Engineer: The site on this Lactobacillus acyl carrier protein mixes acidic side chains with exposed hydrophobic ones. How does an antibody Fv cover the greasy parts while giving the carboxylates polar partners in place of water?

The target sequence is: MKDKLIEILKENLEIDDDTLRTINSKTILFGPLTETGFDSIDAMAYIAGLRREFNIPNDQNITLDNIISIEATTNWLKEKKYAI

The starting design is: VH: EVQLVESGGGLVQPGGSLRLSCAASGFTFSRNMIHWVRQAPGKGLEWVASISLKYGITYYADSVKGRFTISADTSKNTAYLQMNSLRAEDTAVYYCARSNSFFMLYWGQGTLVTVSS VL: DIQMTQSPSSLSASVGDRVTITCRASQRDEDLDVFAWYQQKPGKAPKLLIYSATKLQSGVPSRFSGSRSGTDFTLTISSLQPEDFATYYCQQFDLDSGNTFGQGTKVEIK

The predicted pose of the binder on its target:
Amino acid sequence: MKDKLIEILKENLEIDDDTLRTINSKTILFGPLTETGFDSIDAMAYIAGLRREFNIPNDQNITLDNIISIEATTNWLKEKKYAI
Amino acid sequence: EVQLVESGGGLVQPGGSLRLSCAASGFTFSRNMIHWVRQAPGKGLEWVASISLKYGITYYADSVKGRFTISADTSKNTAYLQMNSLRAEDTAVYYCARSNSFFMLYWGQGTLVTVSS
Amino acid sequence: DIQMTQSPSSLSASVGDRVTITCRASQRDEDLDVFAWYQQKPGKAPKLLIYSATKLQSGVPSRFSGSRSGTDFTLTISSLQPEDFATYYCQQFDLDSGNTFGQGTKVEIK
């Protein structure tokens, strides 16, 4: 799951290799100021990537809490039955 | 230390133009969102414009669309607000603000624009 | 587009009081829940207090909290302090319509 979510980040966001190497399962991905430097446009791109990869319907809202880290995203996808 | 300094405010006649600058230091400018927010004397906050420096995507309030242009020069760590066709209701203190997001984290101290005959 | 109705417009309270400020959005749950609270003291720029409706910004005292019920957003100060004299603004962002601030709530210390 972690490697799949990192691939989604890589495919949908413009990320340099140094930033990519810093991301672990608990890294805070989005917020007013984060180590990743991702902005809210990046967050929307990540959400779009998640919707495509896991077939998440457009009427399912995806909040900051759901995606704030790889761990949070993984737990949310499993809770909602979009992933195993 | 993160600092934002607005400049370029002043007195201008209705129909005139003015360019505001927001000079930034203490952070990597190209990975940020920059916002302009104004406050008329004795009034509340009103968002004006935003730019994602990473993507070059711009957003404008309806009240300023077609008249104002937000831009940035990353080589100078400076964002700009070009204001054309100014009206009396554009009179305000103009703040710039910065963050990775639409949550406006760091703010400058503002520059006053007065539109008056 | 989004309209933000903030209430009350002003209030007076004593040090130690619990203060509640409410903001109602006219529409729409969006992804990311881009909703925030700001504090502004006279002659100063605004300061971010709460982001994503409920999350406390670093360095903000824990007496500040945010909550959400549907389109109703609440800022609570659990025990008002003298330095909390300020005007408070809510803010929502929608990708289609942009940013909207509430009209502000002036908190005065008795």

Analyst: Initially, heavy-chain CDR-H2 meets target Asp39, Ile41 and Asp42, CDR-H3 lies along the loop around target Pro32, and the light chain reaches target Met44 and Leu64. Numbering is sequential along each chain. All structures and binding effects here are computed, and confirming them would take experiments.

Engineer: With heavy-chain tyrosine 55 to phenylalanine and serine 99 to asparagine, is the Fv a weaker or stronger partner?

Analyst: Much weaker, the prediction says. Tyr55 touches target Ile41 and hydrogen-bonds to target Asp42, while Ser99 rests against target Pro32. Phenylalanine lacks the bonding hydroxyl, but no reliable pose emerges, and neither substitution can be blamed alone.

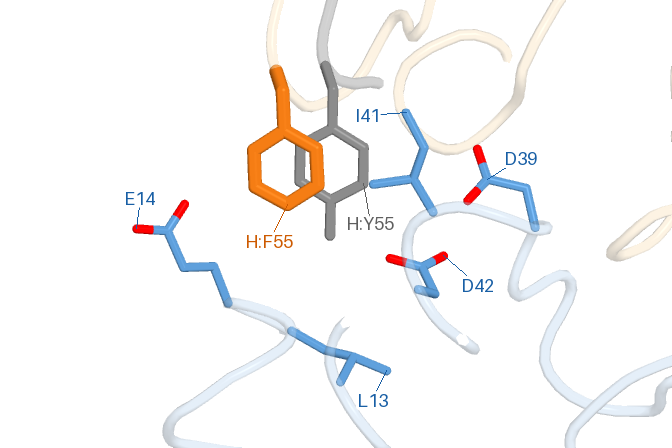
Heavy-chain tyrosine 55 to phenylalanine near target Asp39, Ile41 and Asp42, with the old side chain gray, the new orange and the target blue. Here and below, any dashes link polar atoms that lie close in one sampled model; the text counts only contacts that most of the models share.

Engineer: Would heavy-chain phenylalanine 102 to glutamine and phenylalanine 103 to leucine disrupt binding?

Analyst: Yes, predicted binding is badly disrupted. These CDR-H3 rings cover target Ser40 and Pro32, respectively. Losing their broad surfaces may be the cost, though the new arrangement is uncertain.

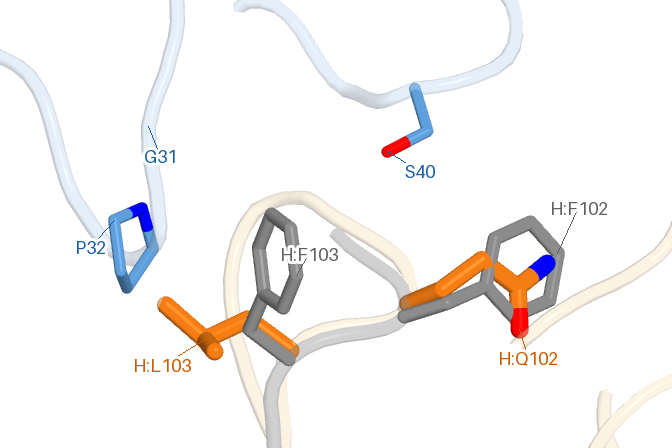
Heavy-chain phenylalanine 102 to glutamine and phenylalanine 103 to leucine, overlaid on the earlier pose beside target Pro32 and Ser40.

Engineer: If we swap heavy-chain serine 101 to tyrosine, does the Fv hold on differently?

Analyst: Yes, it is expected to lose some hold. Serine only grazes the target, whereas tyrosine reaches target Phe30, Gly31, Ala43 and Leu64. However, neighbouring heavy-chain Asn100 loses its hydrogen bonds to the target backbone, suggesting that the added bulk displaces something more valuable.

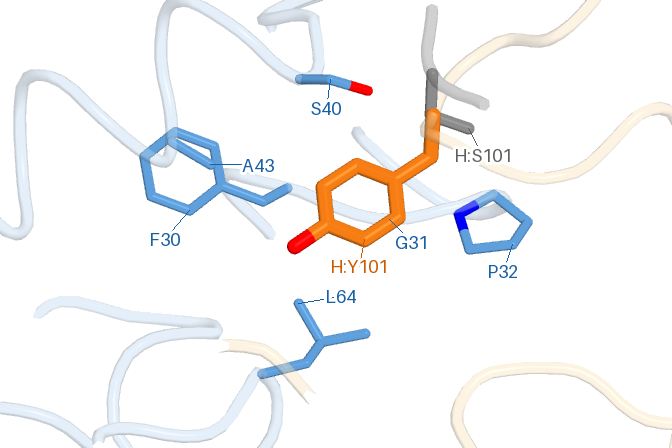
Heavy-chain serine 101 to tyrosine among target Phe30, Gly31, Ala43 and Leu64.

Engineer: Sort heavy-chain serine 99 to valine plus light-chain leucine 32 to methionine: stronger, weaker or no change?

Analyst: A weaker binder, as modelled. Valine gives up the contact with target Pro32. In CDR-L1, methionine keeps target Met44 and Ile47 but trades Ala43 for Leu64 and loses the backbone hydrogen bond to Ile62.

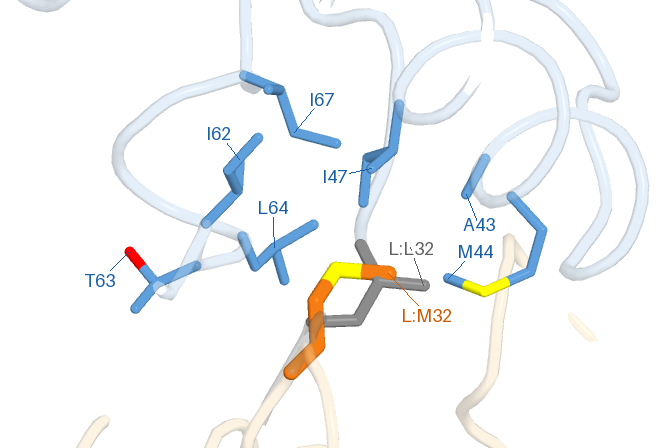
Light-chain leucine 32 to methionine near target Met44, Ile47, Ile62 and Leu64.

Engineer: Would heavy-chain leucine 105 to glutamine and light-chain leucine 32 to phenylalanine leave it binding any differently?

Analyst: Yes, far more weakly by prediction, with no dependable pose. Leu105 covers target Pro32 and Leu33, nonpolar neighbours ill suited to glutamine. Phenylalanine might crowd the space Leu32 fills beside target Ala43, Met44 and Ile47.

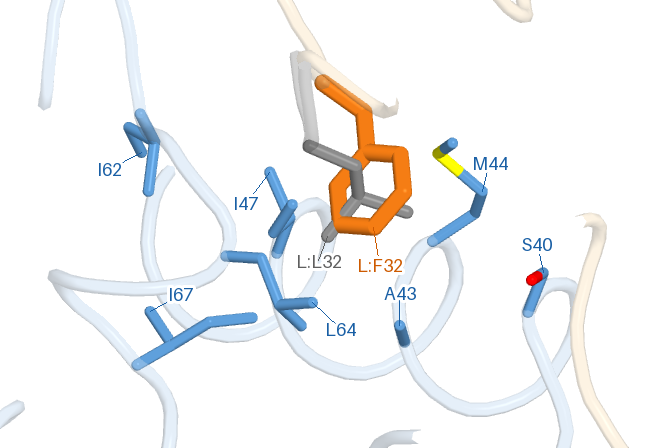
Light-chain leucine 32 to phenylalanine near target Ala43, Met44 and Ile47.

Engineer: Do heavy-chain tyrosine 55 to asparagine and asparagine 100 to histidine make a weaker or stronger partner?

Analyst: Apparently neither, as computed, so the starting design stays. Asn55 still touches target Ile41 and hydrogen-bonds to Asp39 instead of Asp42. His100 preserves the bonds to the backbone of target Pro32 and Thr34. Both seem to fill their predecessors' polar roles.

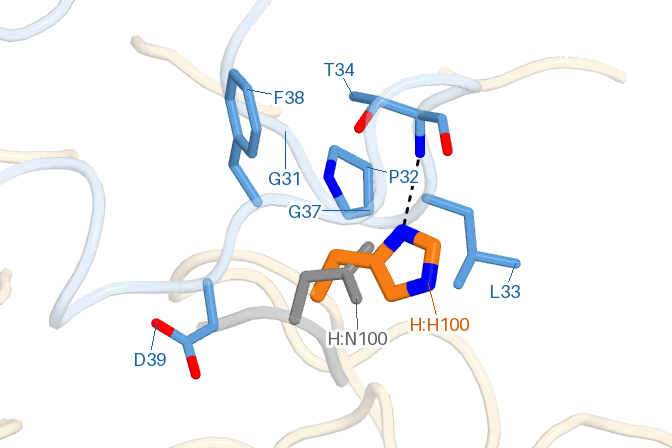
Heavy-chain asparagine 100 to histidine beside target Pro32, Leu33 and Thr34.

Engineer: Would heavy-chain asparagine 100 to glutamine disrupt binding?

Analyst: No, it enhances predicted binding and becomes the best design so far. Longer by a methylene, glutamine bonds to the side chain of target Thr34 as well as its backbone. The backbone bond to target Pro32 goes, but heavy-chain Ser101 and Phe102 gain backbone bonds to target Gly31 and Ser40. The extra reach plausibly lets the loop settle better.

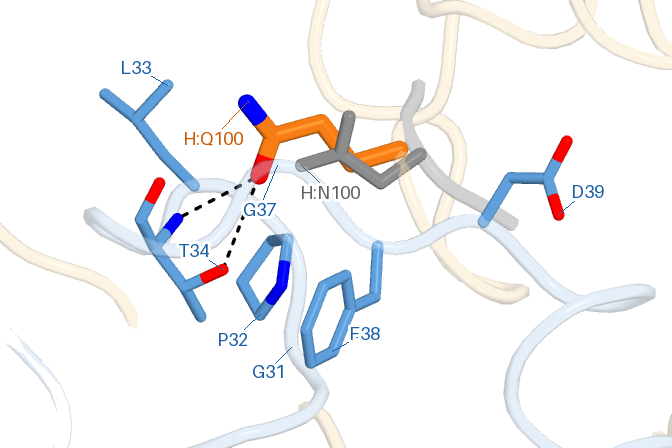
Heavy-chain asparagine 100 to glutamine beside target Leu33, Thr34 and Gly37.

Engineer: If we add heavy-chain methionine 33 to proline and light-chain glutamate 30 to arginine, does the hold change?

Analyst: Yes, the modelled hold falls sharply, and the pose is unresolved. Met33 lies against target Asp39 and Ser40, and the Glu30 backbone bonds to target Asn61. Proline could distort CDR-H1, or the charge reversal could unsettle CDR-L1.

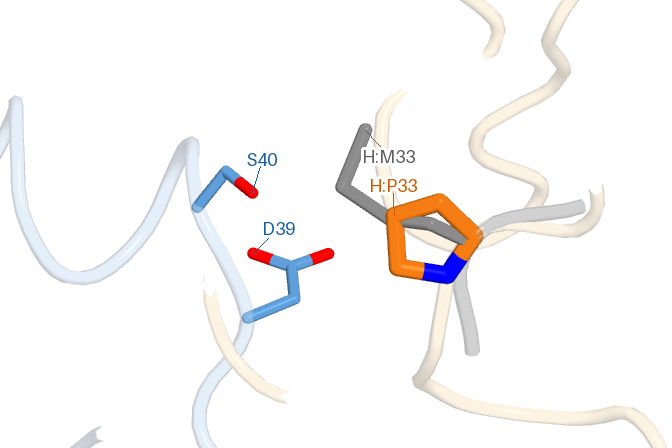
Heavy-chain methionine 33 to proline beside target Asp39 and Ser40.

Engineer: Sort light-chain glutamine 57 to phenylalanine, leucine 95 to tyrosine and asparagine 99 to tryptophan, taken together: stronger, weaker or unchanged?

Analyst: A stronger predicted binder, and all three carry forward. Phe57 sits against target Pro32, which glutamine only brushes, and aromatic faces generally suit proline rings. Tyr95 maintains the contact with target Met44, while Trp99 just reaches target Ser40. This trial cannot divide the credit.

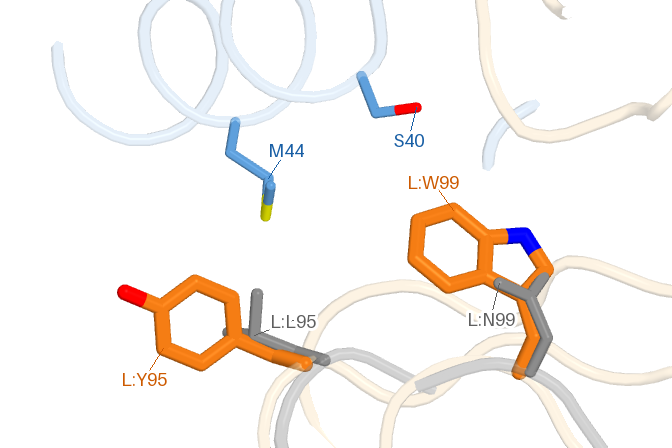
Light-chain leucine 95 to tyrosine and asparagine 99 to tryptophan near target Ser40 and Met44.

Engineer: Would heavy-chain arginine 31 to lysine and methionine 33 to asparagine, with light-chain serine 52 to arginine, bind differently from the best design so far?

Analyst: Yes, much more weakly, as computed. At stake are Arg31's salt bridge to target Asp16, Met33's packing against target Asp39 and Ser40, and Ser52's hydrogen bond to target Asp65. The variant cannot be placed reliably, so the cause remains open.

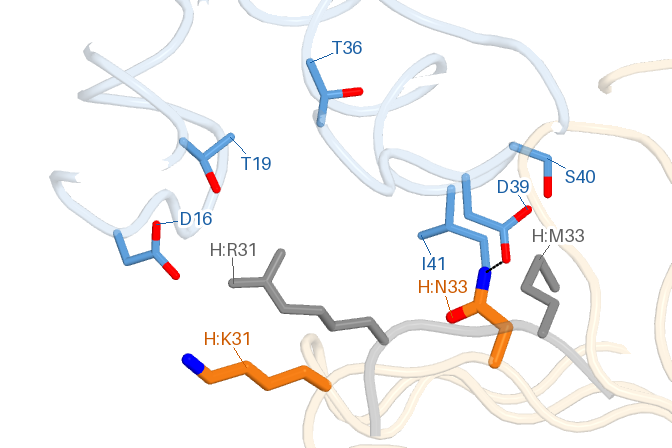
Heavy-chain arginine 31 to lysine and methionine 33 to asparagine near target Asp16, Asp39 and Ser40.

Engineer: Is heavy-chain tyrosine 59 to phenylalanine with light-chain phenylalanine 57 to tyrosine weaker or stronger?

Analyst: Neither, by prediction, and the pair is not kept. The rings still meet target Ile41 and Pro32, respectively, so the hydroxyls seem to matter little.

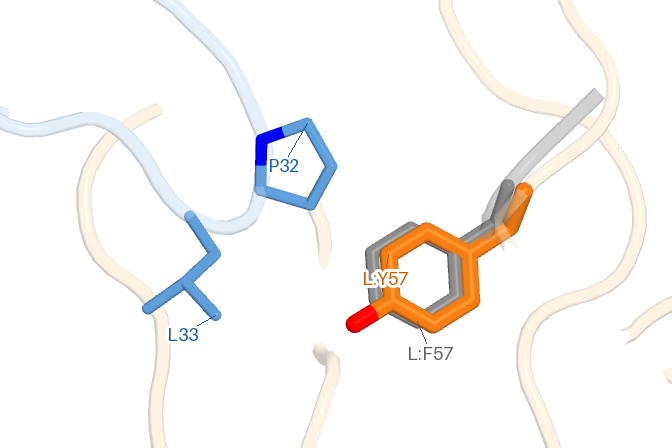
Light-chain phenylalanine 57 to tyrosine beside target Pro32 and Leu33.

Engineer: Would heavy-chain tyrosine 55 to phenylalanine and isoleucine 57 to leucine disrupt binding?

Analyst: Yes, severe disruption is predicted. By now Tyr55 hydrogen-bonds to target Asp42 and the Glu14 backbone, and also lies against Asp39 and Ile41. Phenylalanine retains only Ile41, which Leu57 touches just as isoleucine does. That points toward the missing hydroxyl without isolating it.

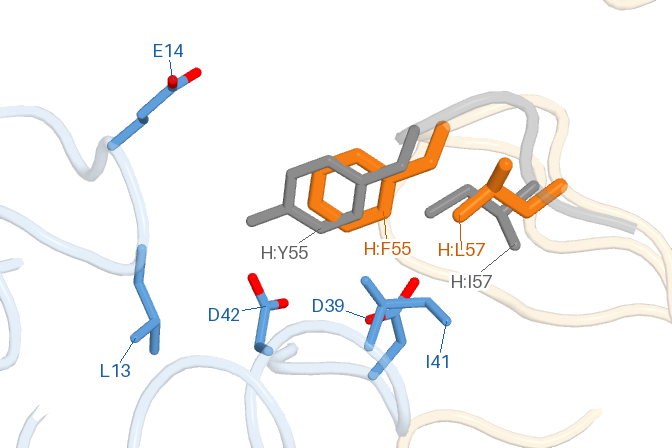
Heavy-chain tyrosine 55 to phenylalanine and isoleucine 57 to leucine near target Glu14, Ile41 and Asp42.

Engineer: If we swap light-chain tyrosine 95 to glycine, does it hold on differently?

Analyst: Not really; the expected hold is about the same, and tyrosine stays. Glycine abandons target Met44, suggesting that this particular contact contributes little.

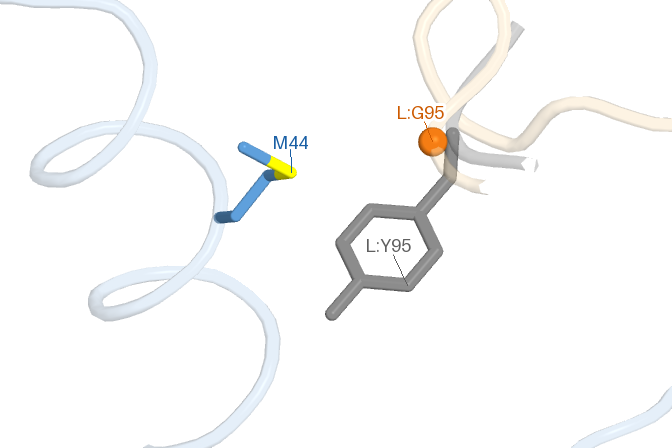
Light-chain tyrosine 95 to glycine beside target Met44.

Engineer: Which bin takes heavy-chain tyrosine 55 to arginine: stronger, weaker or no change?

Analyst: A far weaker binder, as modelled. Arginine forms a salt bridge with target Asp42 but loses Glu14 and Asp39, and heavy-chain Ile57 comes off target Ile41. Complementary charge apparently cannot replace the tyrosine's fit.

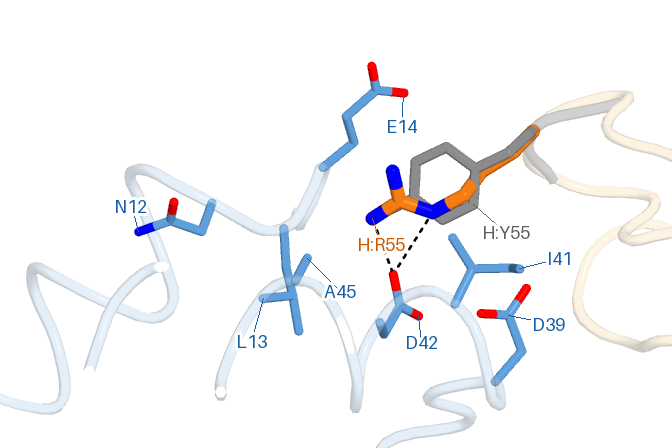
Heavy-chain tyrosine 55 to arginine near target Glu14, Asp39, Ile41 and Asp42.

Engineer: Would heavy-chain phenylalanine 102 to tryptophan leave it binding any differently?

Analyst: Yes, far more weakly in the prediction. Tryptophan keeps the contacts with target Ser40 and Ala43, while heavy-chain Phe103 loses target Gly31 and light-chain Leu32 loses target Leu64. Crowding is possible, but these modest shifts do not explain so large a drop.

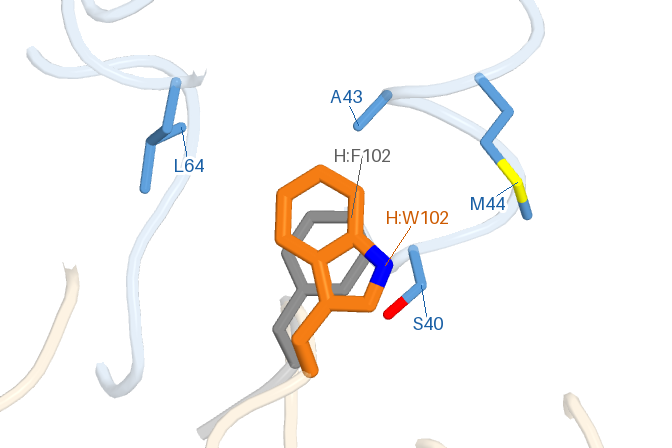
Heavy-chain phenylalanine 102 to tryptophan among target Ser40, Ala43, Met44 and Leu64.

Engineer: Do heavy-chain serine 52 to arginine and isoleucine 57 to valine, plus light-chain tyrosine 95 to glycine, give a weaker or stronger partner?

Analyst: Much weaker, it appears from the prediction. Arginine replaces serine's hydrogen bond to target Asp39 with salt bridges to Asp39 and Asp42, but heavy-chain Lys54 loses its own bridge to Asp42. The shorter valine lets go of target Ile41. Since the glycine is tolerated alone, the heavy-chain pair is the likelier cause.

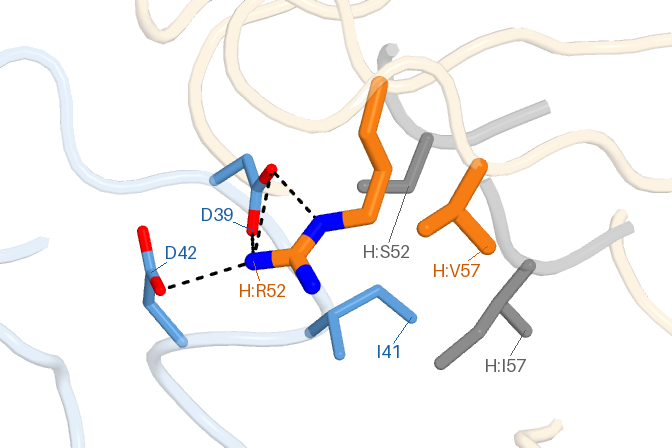
Heavy-chain serine 52 to arginine and isoleucine 57 to valine near target Asp39, Ile41 and Asp42.

Engineer: Would heavy-chain tyrosine 55 to histidine disrupt binding?

Analyst: Yes, computed binding weakens. Histidine keeps target Ile41 and the hydrogen bond to Asp42, but loses Glu14 and Asp39. The smaller ring seems to do only part of tyrosine's job.

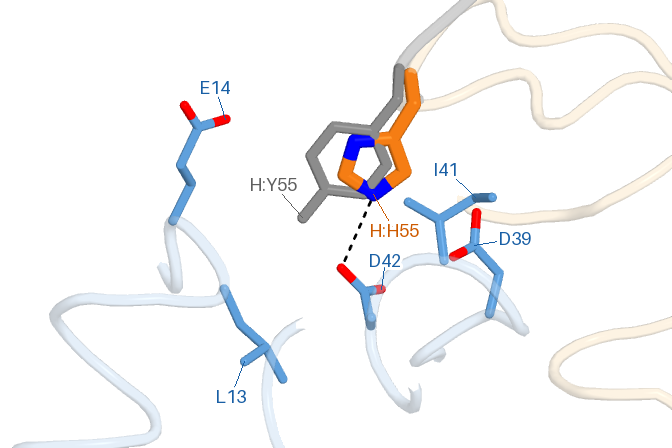
Heavy-chain tyrosine 55 to histidine near target Glu14, Asp39, Ile41 and Asp42.

Engineer: If we swap heavy-chain phenylalanine 103 to tyrosine and light-chain aspartate 29 to asparagine, does the hold change?

Analyst: Yes, it is predicted to hold on better, and both are kept. Their own contacts do not explain why: Tyr103 retains target Pro32 but leaves Gly31 and Leu64, and Asn29 has no lasting contact. However, light-chain Asp31 and Leu32 gain hydrogen bonds to the backbone of target Ile62 and Leu64. Shedding a negative charge near an acidic protein may also help.

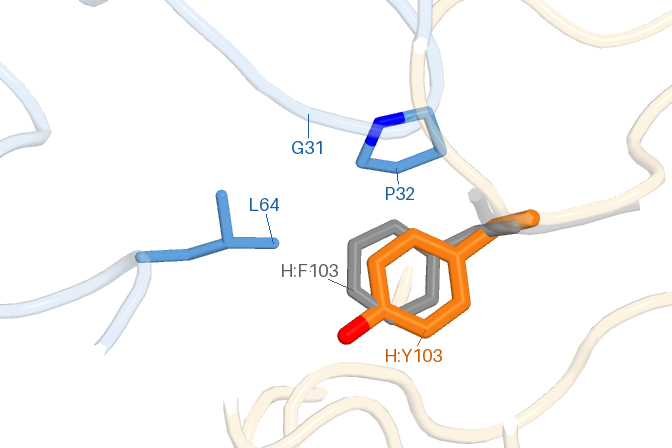
Heavy-chain phenylalanine 103 to tyrosine near target Gly31, Pro32 and Leu64.

Engineer: Which design is best overall?

Analyst: That one, with heavy-chain Gln100 and Tyr103 and light-chain Asn29, Phe57, Tyr95 and Trp99. It is predicted to bind far better than the starting design, through a confidently modelled interface.

Its sequence is: VH: EVQLVESGGGLVQPGGSLRLSCAASGFTFSRNMIHWVRQAPGKGLEWVASISLKYGITYYADSVKGRFTISADTSKNTAYLQMNSLRAEDTAVYYCARSQSFYMLYWGQGTLVTVSS VL: DIQMTQSPSSLSASVGDRVTITCRASQRNEDLDVFAWYQQKPGKAPKLLIYSATKLFSGVPSRFSGSRSGTDFTLTISSLQPEDFATYYCQQFDYDSGWTFGQGTKVEIK

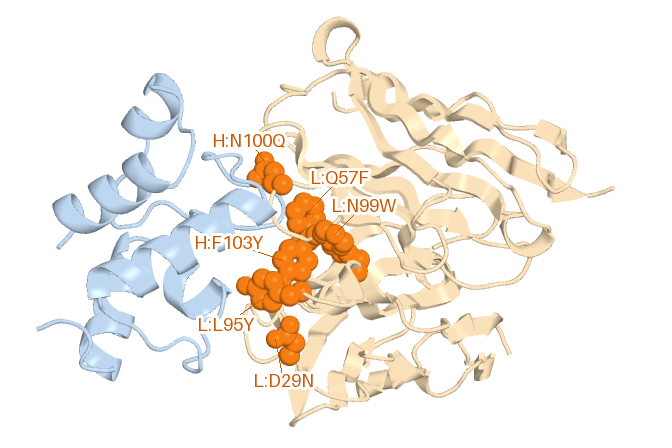
The final complex, with the target pale blue, the binder pale orange and side chains that differ from the start as orange spheres.

Engineer: So what does this target want from a binder?

Analyst: Around target Asp39, Ile41 and Asp42, the predictions favor well-placed hydrogen bonds backed by packing, supplied by heavy-chain Ser52, Lys54, Tyr55 and Ile57. Tyrosine beats histidine and arginine at position 55, while asparagine is tolerated in a paired substitution, perhaps because it bonds to target Asp39.

In CDR-H3, they favor heavy-chain Gln100 reaching target Thr34, a small residue at 101, phenylalanine at 102 and an aromatic ring at 103. That ring shares target Pro32 with another at light-chain position 57. Light-chain Leu32 pairs with the backbone of target Ile62 and Leu64, whereas the side chain at light-chain 95 looks dispensable.

The predictions discourage extra bulk at heavy-chain 101 or 102, variants with phenylalanine at heavy-chain 55, and adding arginine merely because the target is acidic. A new contact seems worth little here if it displaces those around it.